Side-chain changes in a minibinder to a MarR family regulator

The target was a DNA-binding MarR family transcriptional regulator from Actinomycetes.

Target sequence: MSAAAGNPLCGTYAGRMDGSGESDLMLSEQLCFALYSASRAVVGCYRPLLEEIGLTYSQYLVMLVLWEHDTVDFGRLCGDLYLDSGSLSPVVKRLEANGLLTRHRRAADERTVEVRCTTQGRALRDEAVRVQRQVEEATGLSRDELVRMRDDLNALGARMRGDAAVAR

Starting binder sequence: SGARLRNFGDFVFELEFLGEDEILDAIRNNPEVRRRAKALFDAVQEKVDAAAARSRADGKPNYAEYLDLYSAFYDDLERLVEEAKR

Predicted structure:
């Protein structure tokens, strides 16, 4: 139990009993809970606004990729959203049923499925911009603060996933 | 891997994010639906595992096959939930 040999462990732990150890197990000190709570609050803000334009939050994420790239491979979409095929499949299927995207297998490579935004899907983009602006206003943060927070969270995510160094 | 869902428990928790509220509610509130949904999940995971093993041998993921397998799985889940409403 006691650290018999480690110089930093023996001295460091004893010297750190100034009260910081007590806060280590408090809910308010947990980064993991802060992330969980903030994510639920932000997604919860999006949901009623997206419902007005006929999208769930997961559908909105797919459409964000398509509004930027118009056509992507399904595998690339999984990677961009950090979702496996089993999670993303129903989202893409429902979006196709609603006429917002199409799926197409390549003749030359039948393992590849392309996902393409439709004209109807493109038409939702302007409404989604308004949704995004409303949620940004609700955060009360400046644009610079939002960008800094987003970049910090993306860097944390990359580190925790073990991604290769993120190129700038 | 991007080929497969993790386990049934993780799948159930993810249903809320995916917007599959009816499936989620049925699984949570009906033990028979939960048991049958798990059987469907285990069956599709075996097929996906086999497809993924073939993909590692070739070095190319077969996303078209994964989509087909999961589409059929979700169709079966929807049918199961609809039966439970009767």

All structures were modeled, and the effects on binding estimated from them were not tested by experiment.

Step 1. The change L5S, in the binder's opening loop, came out far behind the starting design in the prediction. Neither leucine nor serine held a consistent contact with the target in these models, but binder F17 lost its packing against target L61 and L83. The effect may therefore have been indirect, through the seating of helix 1. The starting sequence remained the working design.

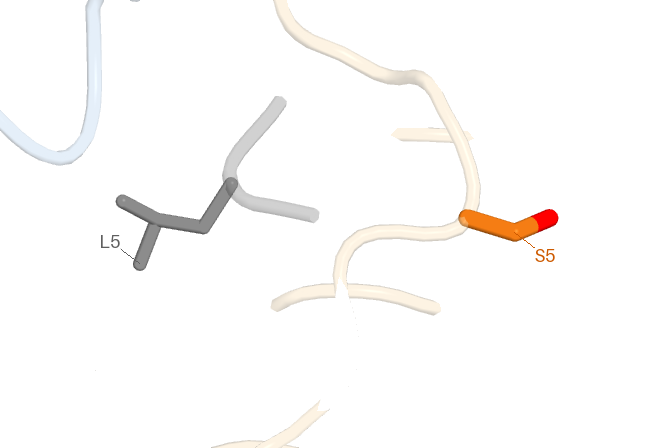
L5S, with the old binder laid onto the new pose and no target residue near enough to draw; close-ups show old side chains in gray, new ones in orange and target residues in blue. Each close-up shows one of several predicted models, with close polar atoms joined by dashes; the text follows the consensus of the predictions, so the two can differ.

Step 2. D58E, in binder helix 3, came out ahead in the prediction and entered the working design. Both acids lay against target R111 and formed a salt bridge with it. The extra methylene of glutamate may have let it meet the arginine more comfortably, although the contacts themselves showed no difference.

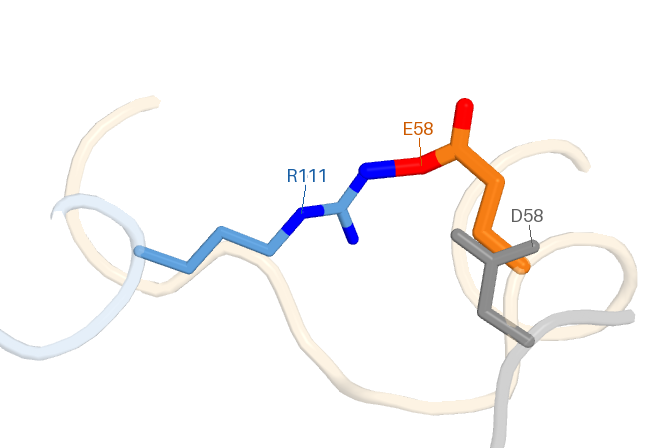
D58E beside target R111.

Step 3. With F17S in helix 1, the binder fell behind in the prediction. The phenylalanine had nestled among target Y57, S58, L61 and L83. Serine kept only the backbone hydrogen bond to S58, and neighboring binder L18 lost its own bond to that residue. This largely nonpolar patch appeared to need a sizable hydrophobic partner, and F17 was retained.

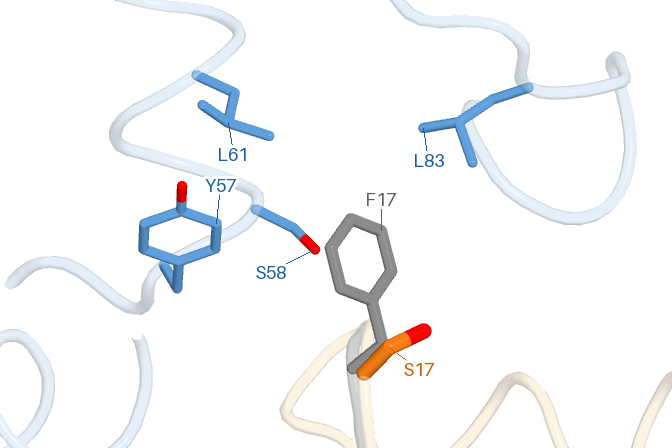
F17S with target Y57, S58, L61 and L83.

Step 4. The prediction put L67Y, in binder helix 4, ahead of the working design. Leucine had rested against target F74, S89 and V113. Tyrosine kept F74 and S89, exchanged V113 for V92 and R103, and formed a hydrogen bond to R103. The longer aromatic side chain probably filled this site better, and it was carried forward.

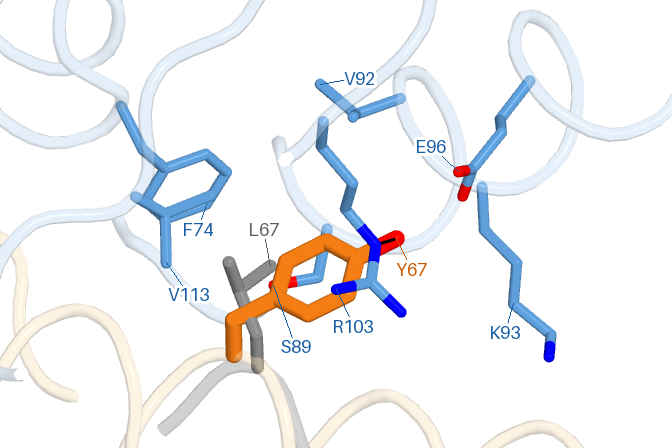
L67Y among target F74, S89, V92, R103 and V113.

Step 5. L5F in the opening loop and E16R in helix 1 together came out level with the working design. Binder L5 by now lay against target G86 and S87, and phenylalanine did the same. Arginine gave up the salt bridge from binder E16 to target R40 and found no lasting partner. That bridge seemed dispensable, unless the phenylalanine made up for it. Neither change was kept.

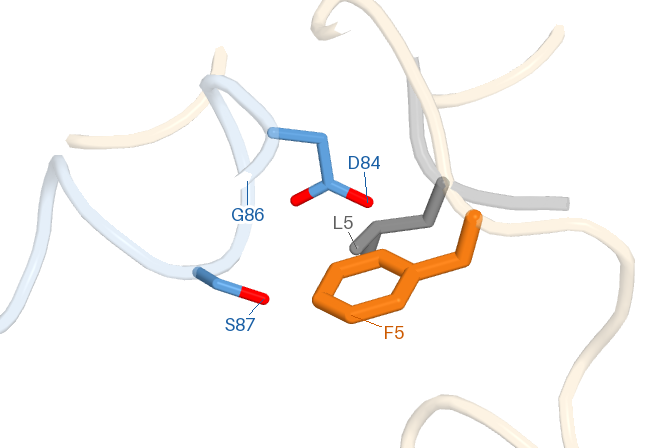
L5F near target D84, G86 and S87.

Step 6. Pairing G2K in the opening loop with Y67F in helix 4 left the prediction about even, and the pair was set aside. Lysine preserved the backbone hydrogen bonding to target S85. Phenylalanine kept the tyrosine's packing without its hydrogen bond to target R103, while binder S71 gained a backbone hydrogen bond to target K93. This suggested that the ring mattered more than the hydroxyl, though Y67F was not tried alone.

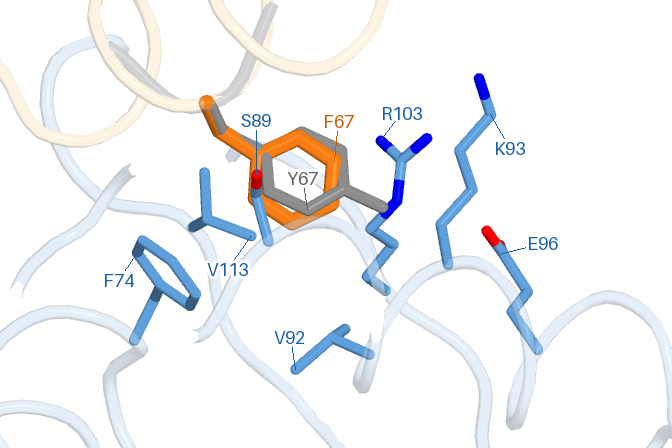
Y67F among target F74, S89, V92, K93 and R103.

Step 7. D10H, in binder helix 1, finished level in the prediction and was not adopted at this step. Neither residue engaged the target consistently, which fitted the neutral result. Elsewhere, binder K60 came close to the like-charged target R111 at no evident net cost.

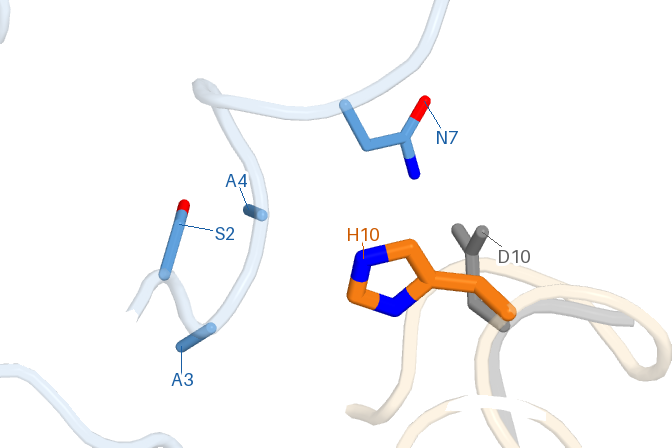
D10H with target S2, A3, A4 and N7.

Step 8. K60R, in the loop before helix 4, and A64G, within that helix, together came out even with the working design. Arginine retained the salt bridge to target D109 and the backbone hydrogen bond to target R111, and it leaned against R111 despite their shared positive charge. Glycine lost the alanine's packing with target R105 and R111 but preserved the main-chain bond to R111. The surviving backbone bonds may have explained the tolerance. Neither change was carried forward.

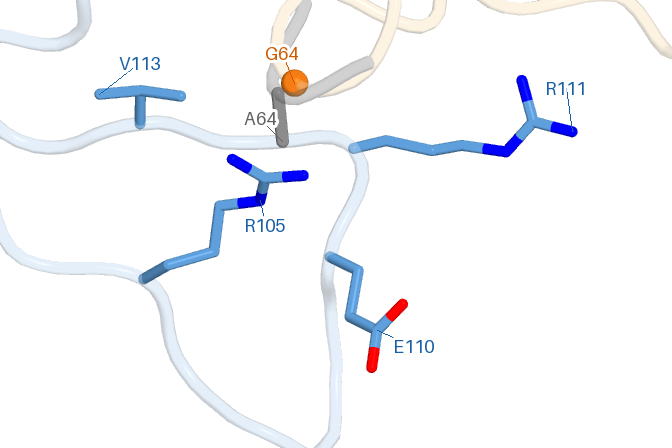
A64G with target R105, E110, R111 and V113.

Step 9. A64S alone also left the binder level in the prediction. Serine replaced packing against target R105 with a hydrogen bond, while keeping both the packing and the backbone bond with target R111. A small polar residue apparently served about as well as alanine, which stayed in place.

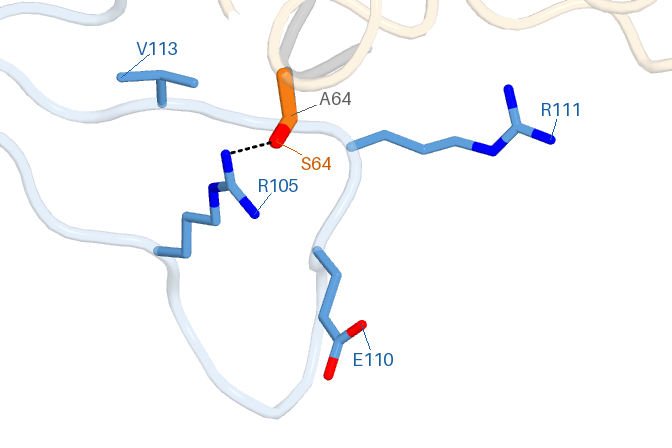
A64S with target R105, E110, R111 and V113.

Step 10. G2A, near the binder's amino terminus, came out neither ahead nor behind. The glycine backbone had hydrogen-bonded to target S85, whereas alanine only grazed target D84 and S85. Bonding from this position seemed to contribute little, and the working design was unchanged.

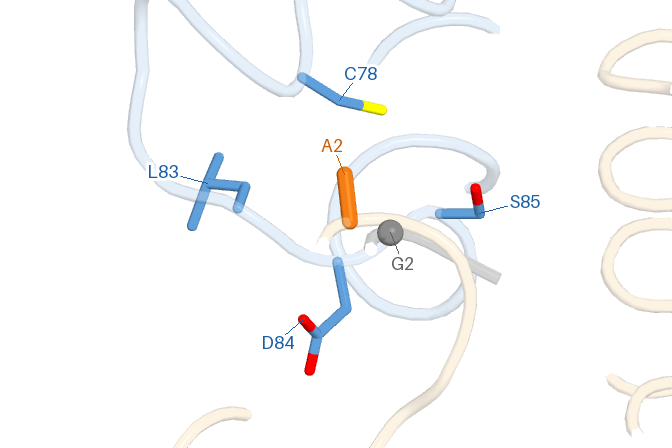
G2A near target C78, L83, D84 and S85.

Step 11. E78W, in binder helix 4, came out behind in the prediction and was dropped. Glutamate had formed a salt bridge with target R94, and tryptophan lay against that arginine instead. A bulky, uncharged ring was apparently a poorer partner, but this step could not separate the lost charge from the added bulk.

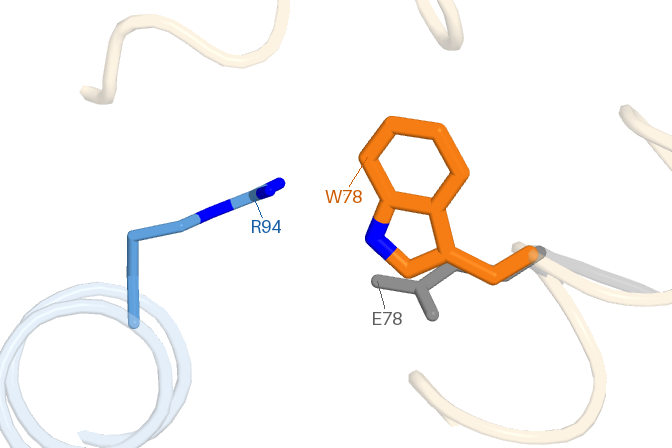
E78W beside target R94.

Step 12. The prediction placed L18H, in binder helix 1, behind the working design. Leucine had rested on target S87. Histidine hydrogen-bonded to target S58 and the S87 backbone and touched target V91, but binder F17 lost contact with target L83. The new polar bonds probably did not repay the disturbance to the neighboring hydrophobic packing. Leucine was retained.

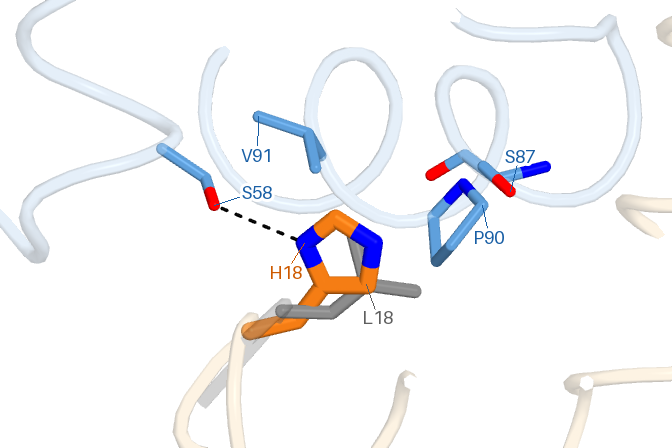
L18H among target S58, S87, P90 and V91.

Step 13. K60T, in the loop before binder helix 4, came out level and was not kept. Threonine gave up the salt bridge to target D109, preserved the backbone hydrogen bond to target R111 and added a side-chain bond to it. Lysine, arginine and threonine all shared that backbone contact, which suggested that it mattered more than positive charge here.

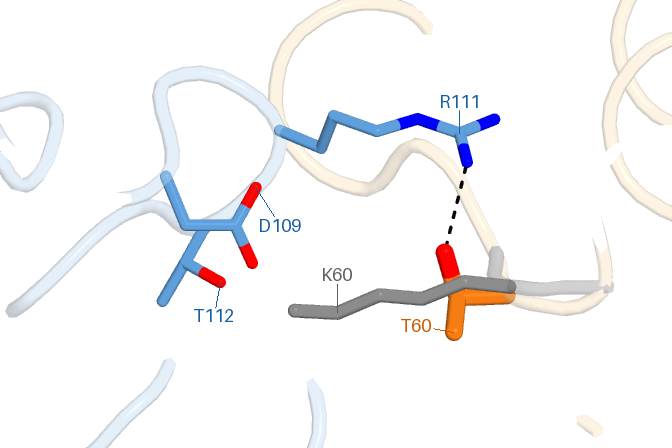
K60T with target D109, R111 and T112.

Step 14. D10H and E14M, both in binder helix 1, together came out ahead in the prediction and joined the working design. Histidine only brushed target D84, and methionine, like the glutamate before it, made marginal contact with target L83 and S87. Binder A3 gained a backbone hydrogen bond to target S85. Because D10H alone had been neutral in step 7, the gain pointed to E14M or to the combination. Removing negative charge near target D84 may have helped, but the direct contacts explained little.

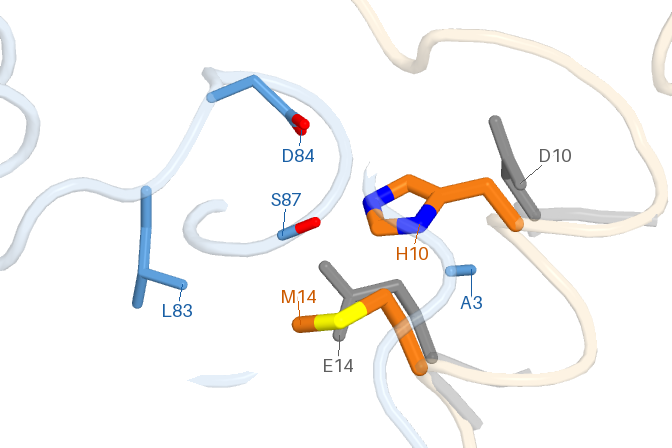
E14M and D10H with target A3, L83, D84 and S87.

Step 15. G2N in the opening loop, combined with Y74I in helix 4, drew level with the new working design. Asparagine met target C78 and bonded through its backbone to target S85, as binder A3 lost its bond there. Isoleucine gave up the tyrosine's hydrogen bond to the target G86 backbone, stayed against target P90 and reached target K93. Gains and losses may have canceled, and neither change was retained.

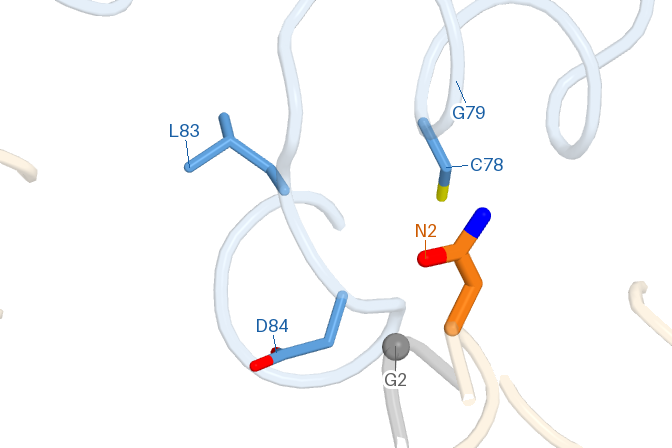
G2N near target C78, G79, L83 and D84.

Step 16. With E20Y, in the loop after helix 1, the binder came out behind in the prediction. The salt bridge to target R94 gave way to packing against target P90 and a hydrogen bond to its backbone. Binder S71 also gained a backbone bond to target K93. These additions apparently could not replace the charge pair, so glutamate stayed.

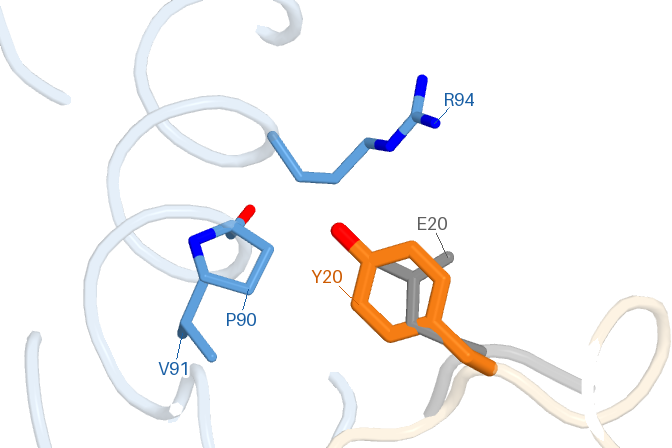
E20Y with target P90, V91 and R94.

Step 17. E58Q in helix 3 and E78Q in helix 4 together left the prediction about even and were not adopted. Both salt bridges disappeared, but binder Q58 still lay against target R111 and hydrogen-bonded to it, while binder Q78 only skimmed target R94. As far as a paired change could show, length mattered more than charge at position 58, and the setback in step 11 owed more to the tryptophan than to the missing acid.

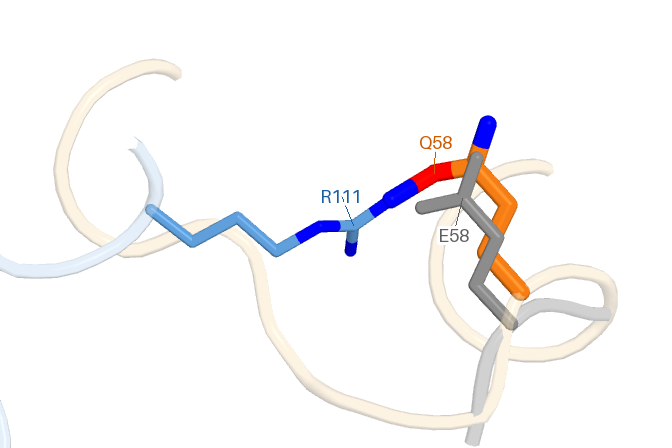
E58Q beside target R111.

Step 18. E20D, in the loop after binder helix 1, fell behind in the prediction and was discarded. Aspartate kept the negative charge but scarcely reached target R94, and the salt bridge was lost. Binder F17 also slipped from target L61, and binder S71 traded its hydrogen bond to target K93 for simple packing. Together with step 16, this suggested that the position needed both the charge and the reach of glutamate.

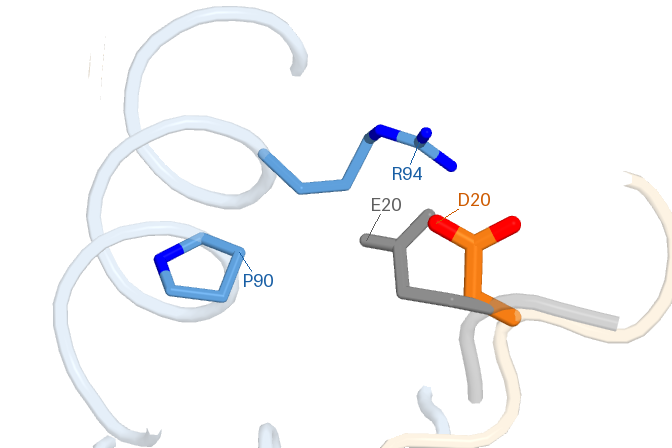
E20D with target P90 and R94.

The best design overall was the working design from step 14, carrying D10H, E14M, D58E and L67Y. It came out far ahead of the start in the prediction, and its interface was modeled with confidence.

Final binder sequence: SGARLRNFGHFVFMLEFLGEDEILDAIRNNPEVRRRAKALFDAVQEKVDAAAARSRAEGKPNYAEYYDLYSAFYDDLERLVEEAKR

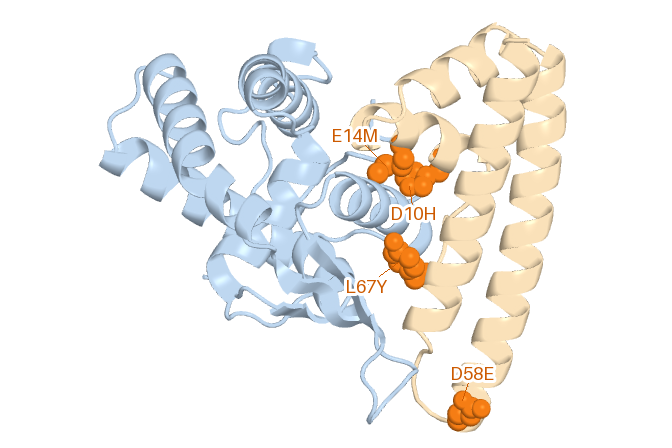
The final complex, with the target in pale blue, the binder in pale orange and the side chains that differ from the start as orange spheres.

The predictions favored a binder with aromatic side chains in two places: F17 against target Y57, L61 and L83, and a ring at position 67 against target F74, S89, V92 and R103. They also favored leucine at binder position 18, a large hydrophobic residue at position 5 and, alongside H10, methionine over glutamate at position 14.

The target's basic residues were best met by side chains long enough to reach them, with glutamate at binder position 20 for target R94 and glutamate, or possibly glutamine, at position 58 for target R111. Binder positions 60, 63 and 64 held R111 through backbone hydrogen bonds. Binder D68 and D75 paired with target R105 and K93 in the model, though neither was varied.

Binder positions 2, 10, 60 and 64 tolerated the alternatives tried. The changes predicted to weaken binding were serine at position 5 or 17, histidine at 18, a shorter acid or an aromatic ring at 20, and tryptophan at 78. New hydrogen bonds did not appear to compensate when the packing of binder F17 or the salt bridge of binder E20 was disturbed.